Substitutions in a minibinder against a bacterial DNA methyltransferase

The target is a bacterial site-specific DNA-methyltransferase (adenine-specific).

Target sequence: MSSGLWDEIGARMRSHGYMKGVERTVERVRRNGEIFTPTDLVIEMIREIPLNDLGPGRTVLDPACGDGQFLVAAKWVKILHHGMREADALTDIYGIDIMRDNVELCRLRLGGGTIVVGDTLQPMRRLREQSEEDRRTMLALFGDSTEPQTLSDFADEELAVS

Starting minibinder, 69 residues: LNIEFDIIFLPFTPKDDPESKYAAVYIRATDTTKVWSAEPDDQSKLDPDNPDDQKIIDEAAERFERFIN

The predicted pose of the binder on its target:
């Protein structure tokens, strides 16, 4: 039954240790009633996606993924509904976040996937906390392979010389 | 993008109200954009029949279009 699927996915989204800290804060929100938790919102959204669009080989991107809530839900649809092995499901999963701490949390929650530090609004920009591997991934995802990045480094001063 | 994605999720804040939080999803198969309010006290799906909601849906769709192209 599809309702059992979404209950199971919700349970897995809430089971990570850092989420228990977040859920304690939610207890104060519960006193206001009627507010969806972040997990419940993600579940509502992902239920609006046809299940076949989350099947094997169907790619998922969150270009500002934070701690990975949507991507975790998508992974478990692929595993629990489509019967994918975890490693195969993760090959379809992509995430980008500008904050290295968020990327590290997302990687930990997923156990894999293509999760990188990057600035989605300026994808070619080199970030201070971006590894060379993550920079190469951002270039592969967005890159203009004909434009070398070194030109911007070369012109780091104003060239208002007359 | 050099890779085609079937599903794209986007946390989203409108230009005119950067304190309001939304979440949007793009579904390639139907070329549709769906948006939800993500405020802690008002987490609801935006209604395209409401003109104010439709403006926000349109902004999310424009962001997906620029992002894909």
């Amino acid at each position: 039954m599809s309702s059992g699927l979404w209950d199971e996915i919700g349970a897995r989204m809430r089971s990570h240790g850092y989420m228990k800290g977040v859920e304690r804060t939610v207890e104060r929100v519960r006193r206001n009633g009627e507010i969806f938790t972040p997990t419940d919102l993600v579940i509502e959204m992902i239920r609006e996606i046809p299940l076949n669009d989350l099947g094997p080989g169907r790619t998922v991107l969150d270009p500002a993924c934070g701690d990975g809530q949507f991507l975790v839900a998508a992974k478990w649809v692929k595993i629990l509904h489509h019967g994918m092995r975890e490693a195969d499901a993760l090959t379809d999963i992509y995430g980008i976040d500008i904050m290295r701490d968020n990327v590290e949390l997302c990687r930990l929650r997923l156990g894999g996937g293509t999760i990188v530090v990057g600035d989605t609004l300026q994808p070619m920009r080199r970030l201070r906390e971006q590894s060379e591997e993550d920079r190469r991934t951002m270039l592969a995802l967005f890159g203009d392979s004909t434009e070398p990045q070194t030109l911007s480094d070369f012109a780091d001063e104003e060239l208002a010389v007359s | 993008l050099n890779i085609e994605f079937d599903i794209i999720f986007l946390p989203f804040t409108p230009k005119d109200d950067p304190e309001s939080k939304y979440a949007a999803v793009y579904i390639r198969a139907t070329d549709t954009t769906k948006v939800w309010s993500a405020e802690p006290d008002d987490q609801s799906k935006l209604d395209p029949d409401n003109p104010d909601d439709q403006k926000i849906i349109d902004e999310a769709a424009e962001r997906f279009e620029r992002f894909i192209n």

All structures and binding outcomes described here were computed, not measured.

The first design put lysine in place of the binder's Phe5, serine in place of Asp6, phenylalanine in place of Leu10 and arginine in place of Lys45. On the target, Phe5 lay against Thr59, Leu61 and Tyr94, Asp6 formed hydrogen bonds with Thr59 and a salt bridge with Arg58, Leu10 grazed Pro63, and Lys45 paired with Glu48. Predicted affinity fell. Arg45 kept its salt bridge and Phe10 met Pro63, but Lys5 and Ser6 only brushed Thr59, suggesting that this loop had lost its grip.

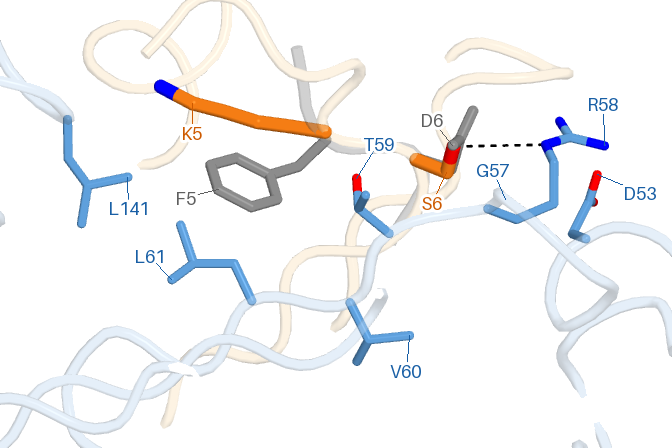
Lysine at binder position 5 and serine at 6 near target Arg58, Thr59 and Leu61, with old side chains gray, new ones orange and target residues blue. Dashes in these pictures mark polar contacts in a single prediction; the text follows the consensus of the predictions, so the two can differ.

Next came proline in place of Glu4, valine in place of Asp6, glutamate in place of Ile8 and valine in place of Ala29. Glu4's backbone and Asp6 had bonded to target Thr59, Ile8 had covered Leu61 and Pro63, and Ala29 had skirted Asp53 and Arg58. The set was computed to be strongly unfavorable, and the binder could not be placed reliably. Lost hydrogen bonds or a charge on a hydrophobic patch could have been responsible.

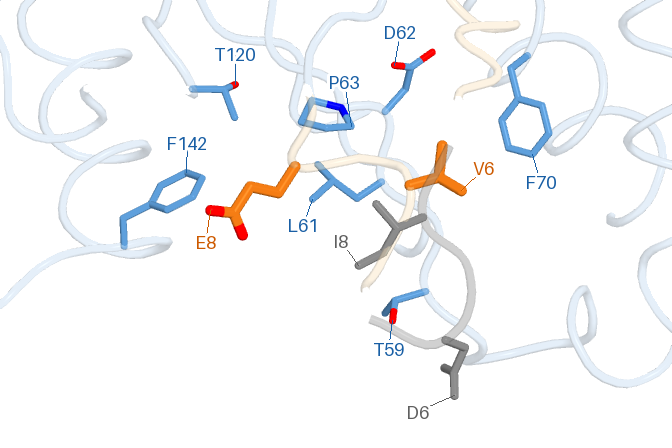
Valine at 6 and glutamate at 8, overlaid on the earlier pose near target Thr59, Leu61 and Pro63.

Methionine was then tried alone in place of Phe5, the loop residue against target Thr59, Leu61 and Tyr94. Predicted affinity was essentially unchanged, and the starting design was kept. Met5 still reached Leu61 and Tyr94, so a flexible hydrophobic chain apparently served as well as a ring.

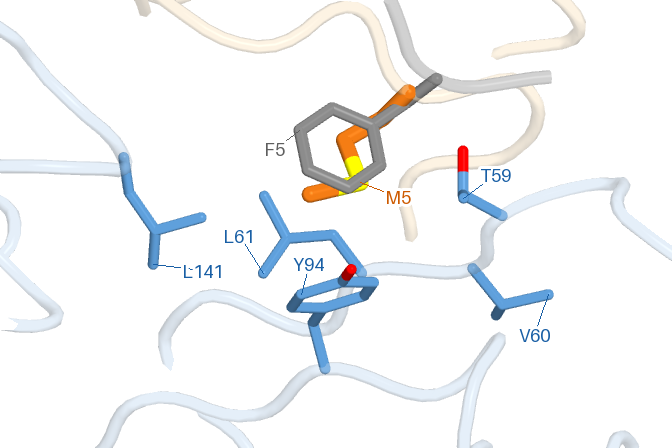
Methionine at 5 beside target Leu61 and Tyr94.

Tyrosine in place of Phe67 altered a helix residue nestled among target Leu61, Pro63, Thr120 and Phe142. This was predicted to destabilize the complex severely, leaving no dependable pose. The only addition was a hydroxyl, and there were no reliable contacts to explain its effect.

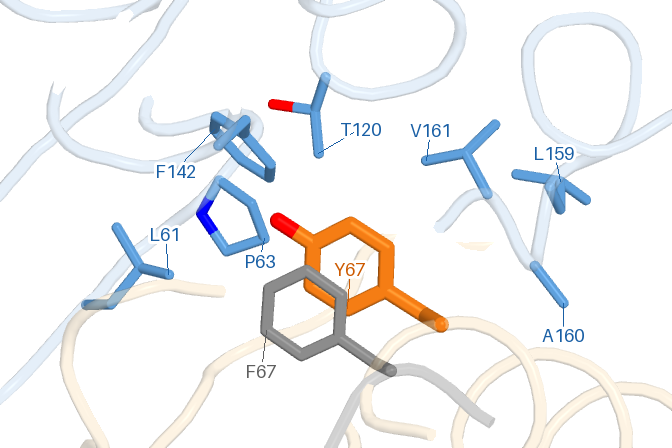
Tyrosine at 67 near target Leu61, Pro63, Thr120 and Phe142.

Another design combined methionine in place of Leu1, lysine in place of Asn2, valine in place of Ile8 and valine in place of Trp36. On the target, Leu1 touched Phe142, Asn2 bonded to the backbone of Ala140, Leu141 and Gly143, Ile8 covered Leu61 and Pro63, and Trp36 spanned Leu41, Glu44, Met45 and Glu48. Predicted affinity fell sharply, and the binding mode became uncertain. Losing the broad indole was one plausible cause, though it was not tested alone.

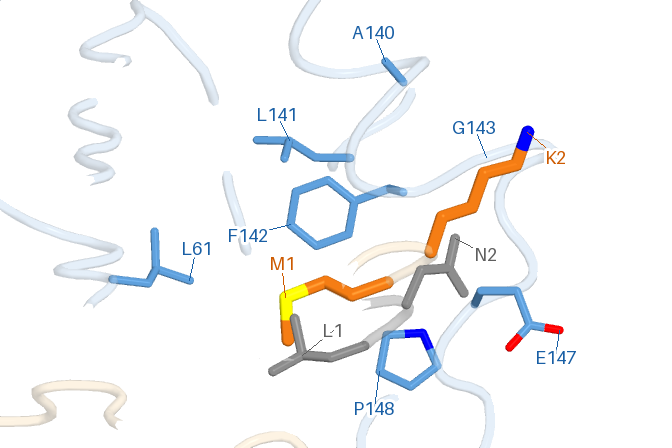
Methionine at 1 and lysine at 2 near target Ala140, Leu141 and Phe142.

Threonine in place of Ile27 changed a second-strand residue that leaned on target Ile49. The substitution was computed to be unfavorable. Thr27 touched Asp53 instead, giving up a hydrophobic contact that this version of the binder may have needed.

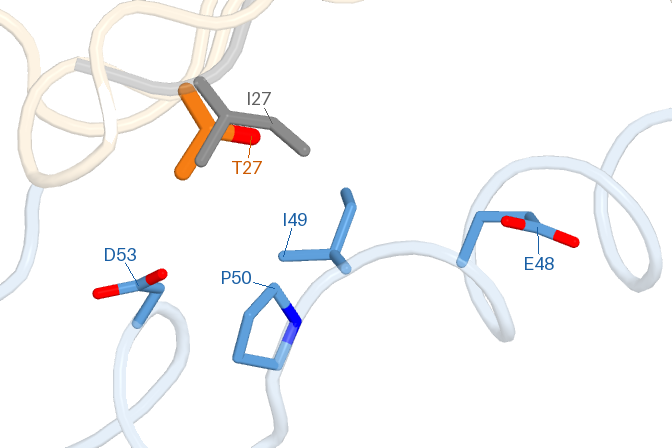
Threonine at 27 near target Ile49 and Asp53.

The following design brought together methionine in place of Phe5, asparagine in place of Asp6, threonine in place of Ile27 and tyrosine in place of Phe67. The old residues had engaged, respectively, the target's Leu61 and Tyr94 patch, Arg58 and Thr59, Ile49, and the site around Pro63 and Thr120. Predicted affinity rose, and all four were carried forward in what was now the best design so far. Met5 held its patch, Asn6 kept the Thr59 hydrogen bonds without the salt bridge, Thr27 met Asp53, and Tyr67 gained a hydrogen bond to Thr120. Singly, Met5 had been neutral and Thr27 and Tyr67 detrimental, while Asn6 was untested, so the substitutions seemed to depend on one another and none could take the credit.

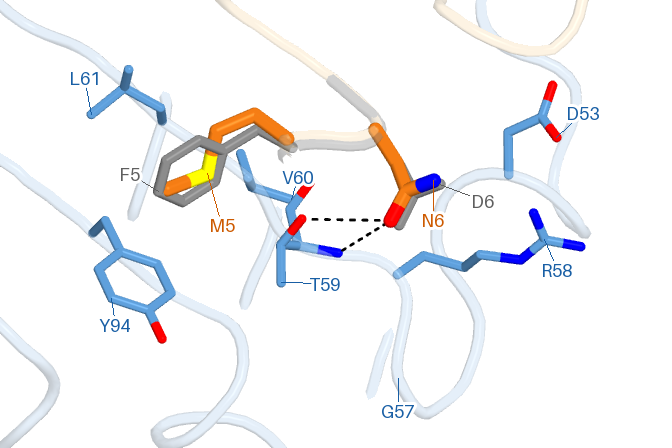
Methionine at 5 and asparagine at 6 along target Arg58, Thr59, Leu61 and Tyr94.

Arginine went in place of Gln54, a helix residue with no lasting target contact. Predicted affinity held level, and the substitution was not retained. Arg54 likewise stayed clear of the target, which probably explained the indifference.

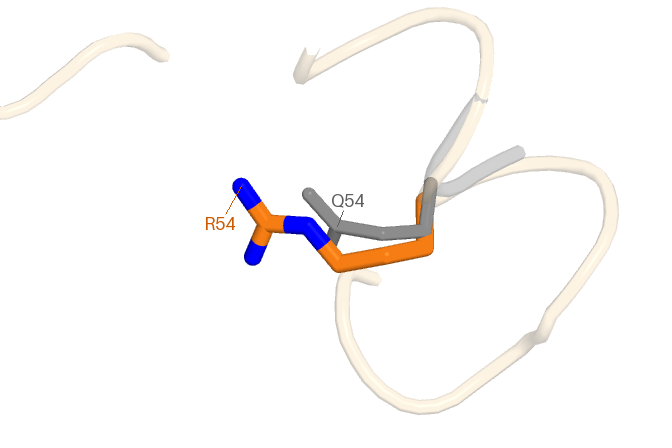
Arginine at 54, with no target residue close enough to draw.

Isoleucine in place of Met5, threonine in place of Asn6, leucine in place of Phe9 and isoleucine in place of Ala24 came next. Met5 and Asn6 had gripped the target around Thr59, Phe9 had sat among Ile46, Ile49, Val60, Asp62 and Phe70, and Ala24 had grazed Met45. Together they were predicted to destabilize the complex greatly, and no trustworthy pose emerged. Leucine may have underfilled the Phe9 site, or the new beta-branched residues may have fitted poorly.

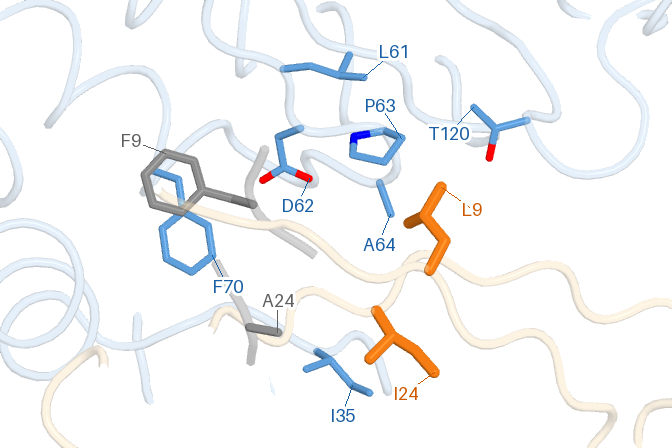
Leucine at 9 and isoleucine at 24, overlaid on the earlier pose near target Leu61, Asp62 and Phe70.

A further design had isoleucine in place of Thr27, lysine in place of both Ala38 and Arg66, and methionine in place of Tyr67. Thr27 had touched target Asp53, Ala38 and Arg66 had made only glancing contacts, and Tyr67 had met Leu61, Pro63 and Thr120. Predicted affinity dropped. Ile27 regained Ile49, Lys38 bonded to the backbone of Ile35, and Lys66 made no lasting contact. Met67 kept only Pro63, so losing the ring and its hydrogen bond may have outweighed the gains.

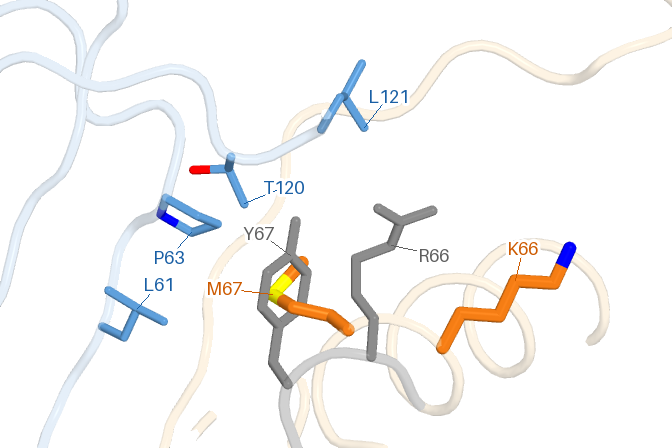
Lysine at 66 and methionine at 67 near target Leu61, Pro63 and Thr120.

Alanine in place of Val25 trimmed a second-strand side chain resting on target Ile49. This was computed to be highly unfavorable, with no convincing placement of the binder. Valine's methyl groups probably completed the hydrophobic packing around Ile49, and may also have supported the binder's own sheet.

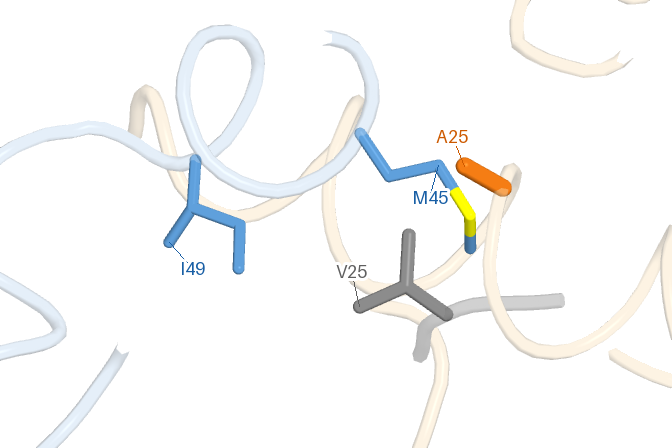
Alanine at 25, overlaid on the earlier pose beside target Met45 and Ile49.

Threonine was put in place of Pro11, a first-strand residue touching target Ala64. The substitution was predicted to stabilize the complex and joined the best design so far. Thr11 lay against target Ile35 instead. Threonine suits a strand and restores the backbone NH that proline lacks, so either local geometry or the new contact could have helped.

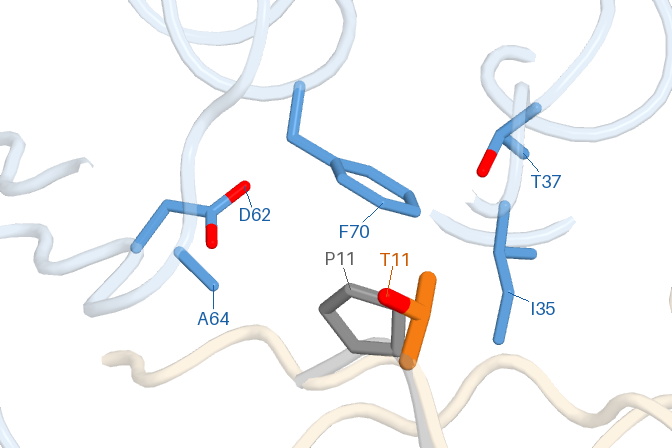
Threonine at 11 near target Ile35 and Ala64.

Leucine in place of Ala24 enlarged a residue that just reached target Met45. Predicted affinity fell steeply. Leu24 made no better contact, while the binder's Ile8 lost target Leu61 and its Lys21 lost Ile35. The extra bulk may have distorted the binder's sheet, which would also fit the earlier result with isoleucine here.

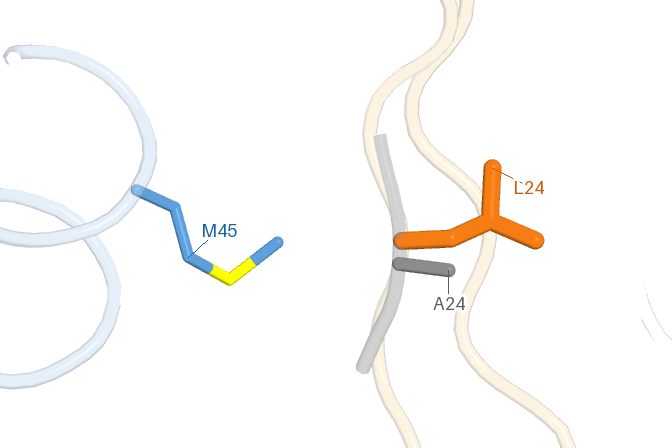
Leucine at 24 beside target Met45.

The next design carried alanine in place of Leu1, phenylalanine in place of Leu10, arginine in place of Lys45 and glutamate in place of Arg66. Their target partners had been Leu141 and Phe142 for Leu1, Pro63 for Leu10, Glu48 for Lys45 and, faintly, Thr120 and Leu121 for Arg66. The combination was computed to be unfavorable. Phe10 and Arg45 kept their partners, but Glu66 had none and Ala1 hardly reached the target. The binder's Asn2 and Ile3 also shed contacts, suggesting a loosened N-terminus.

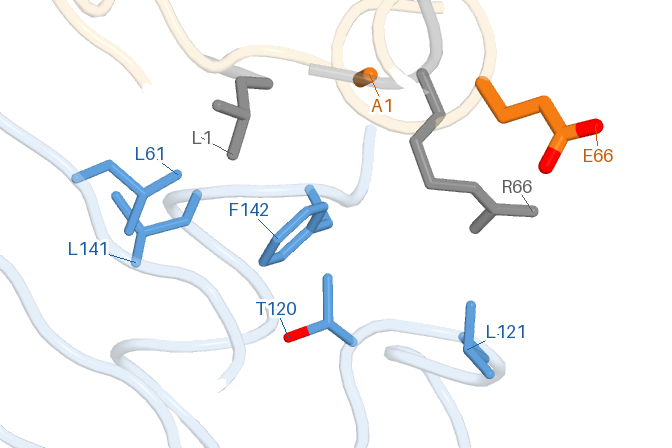
Alanine at 1 and glutamate at 66 near target Thr120, Leu121, Leu141 and Phe142.

Leucine in place of Ile7 and valine in place of Phe9 were combined with isoleucine in place of Thr11 and tyrosine in place of Arg66. Ile7 and Phe9 had paired their backbones with target Thr59 and Leu61 and their side chains with Ile49 and Val60, while Thr11 touched Ile35 and Arg66 skimmed Thr120 and Leu121. Predicted affinity declined. The backbone pairing survived, Leu7 stayed well packed, and Tyr66 gained a hydrogen bond to the Thr120 backbone. However, Val9 lost Ile46, Ile49 and Val60, and Ile11 lost Ile35, probably costing more than was gained.

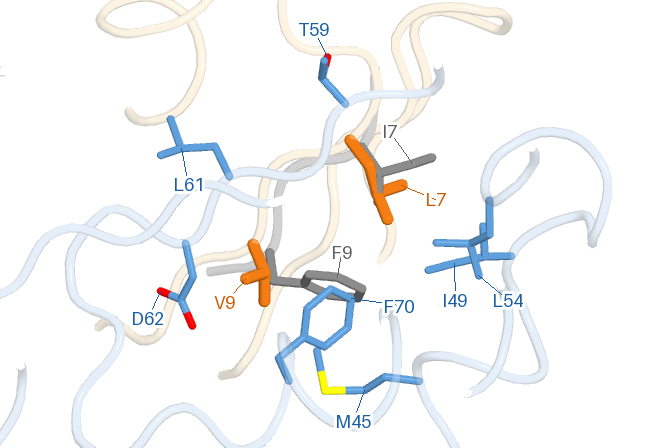
Leucine at 7 and valine at 9 near target Ile49, Leu61 and Phe70.

Then came lysine in place of Asn2, phenylalanine in place of Met5, aspartate in place of Asn6 and asparagine in place of Thr27. The outgoing residues had contacted, in order, the target loop from Ala140 to Ser145, the Leu61 and Tyr94 patch, Arg58 and Thr59, and Asp53. Predicted affinity scarcely moved, and none was adopted. Lys2 lost the loop hydrogen bonds, Phe5 and Asp6 kept their main contacts, and Asn27 bonded to Asp53. Either the changes offset each other or the bonds at position 2 mattered little.

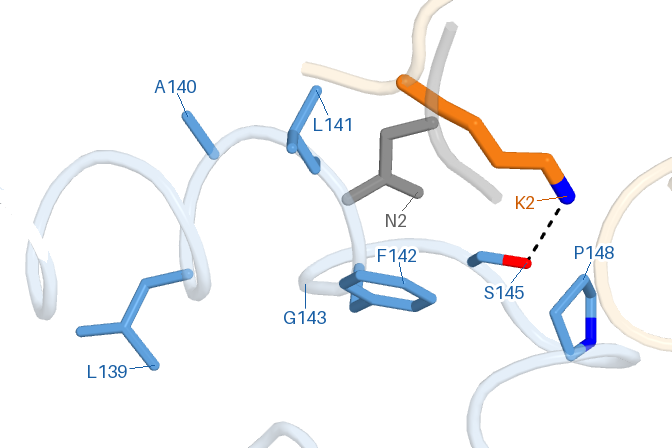
Lysine at 2 beside target Ala140, Leu141 and Ser145.

Tyrosine in place of Asn2 was tried with leucine in place of each of Met5, Trp36 and Ser37. Asn2 and Met5 held the target contacts just described, Trp36 lay across the helix from Leu41 to Glu48 with a hydrogen bond to Glu44, and Ser37 grazed Leu41. These were predicted to destabilize the complex. Tyr2 only brushed Ala140, Leu5 kept just Leu61, Leu36 just Glu44 and Met45, and Leu37 added nothing. Thinner coverage at several sites was the likely cause.

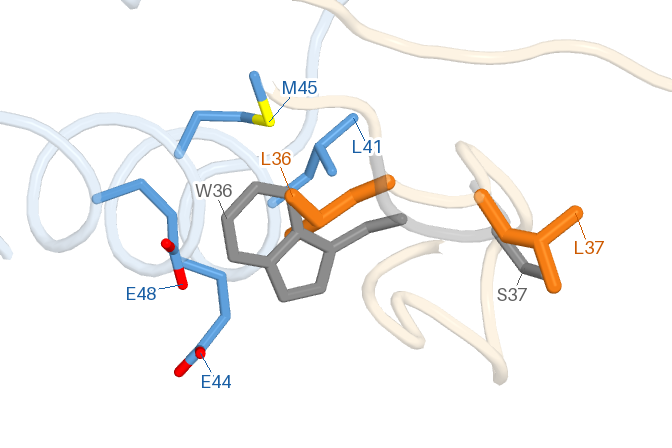
Leucine at 36 and 37 near target Leu41, Glu44, Met45 and Glu48.

Glutamine alone went in place of Asn2, which bonded to target Ala140, Leu141, Gly143 and Ser145. The substitution was computed to be neutral and was not kept. Of those hydrogen bonds, Gln2 preserved only the backbone link to Leu141, implying that the others contributed little.

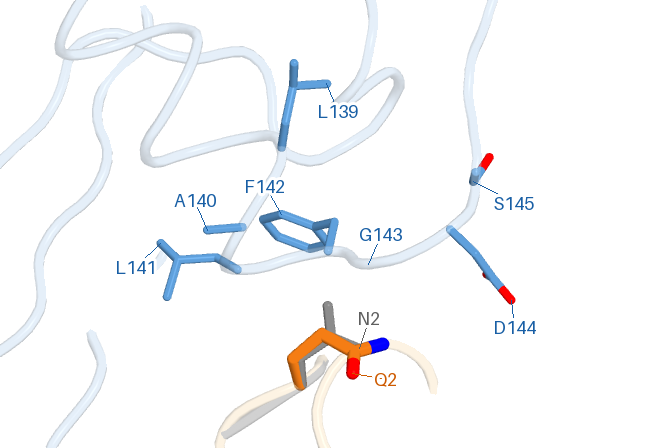
Glutamine at 2 near target Leu141, Gly143 and Ser145.

Alanine in place of Ile7 was combined with arginine in place of both Phe12 and Lys34, and isoleucine in place of Lys45. Ile7 had touched target Ile49, Asp53 and Val60, Phe12 had grazed Ile35, and both lysines had formed salt bridges with Glu48. Predicted affinity fell a long way. The binder shifted, with Arg34 pairing with Glu44, Ile45 meeting Pro38 and Leu41, and Arg12 lying free. Ala7 kept its backbone bonds but packed only against Val60. Losing both a hydrophobic anchor and the Glu48 pairing probably let the binder slip.

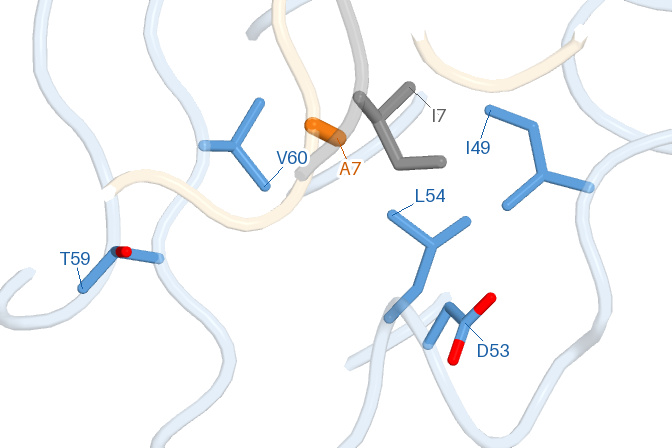
Alanine at 7 near target Ile49, Asp53 and Val60.

The best design overall was the one that added Thr11 to Met5, Asn6, Thr27 and Tyr67. Its predicted affinity was far above that of the start, and its interface was modelled with confidence.

Final sequence: LNIEMNIIFLTFTPKDDPESKYAAVYTRATDTTKVWSAEPDDQSKLDPDNPDDQKIIDEAAERFERYIN

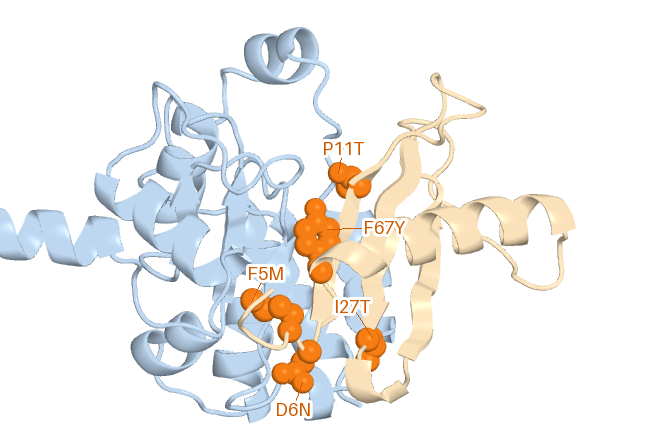
The final complex, with the target pale blue, the binder pale orange and side chains that differ from the start as orange spheres.

The predictions favored a binder that paired its backbone with target Thr59 and Leu61, with asparagine or aspartate at position 6 adding hydrogen bonds. The preferred hydrophobic anchors were Ile7, Phe9 and Val25 around target Ile49, methionine or phenylalanine at 5 against Leu61 and Tyr94, and leucine at 1 against Phe142. The better designs also kept Trp36 across the target helix, lysines 34 and 45 beside Glu48, a small residue at 24, and threonine rather than proline at 11. Position 67 appeared to want an aromatic ring, although tyrosine there, like threonine at 27, was favored only in combination. Positions 2 and 54 tolerated other polar residues. The predictions argued against shrinking the anchors, adding bulk at 24 or putting charges at 5 or 8, with the firmest evidence at 24 and 25, where substitutions were tested alone.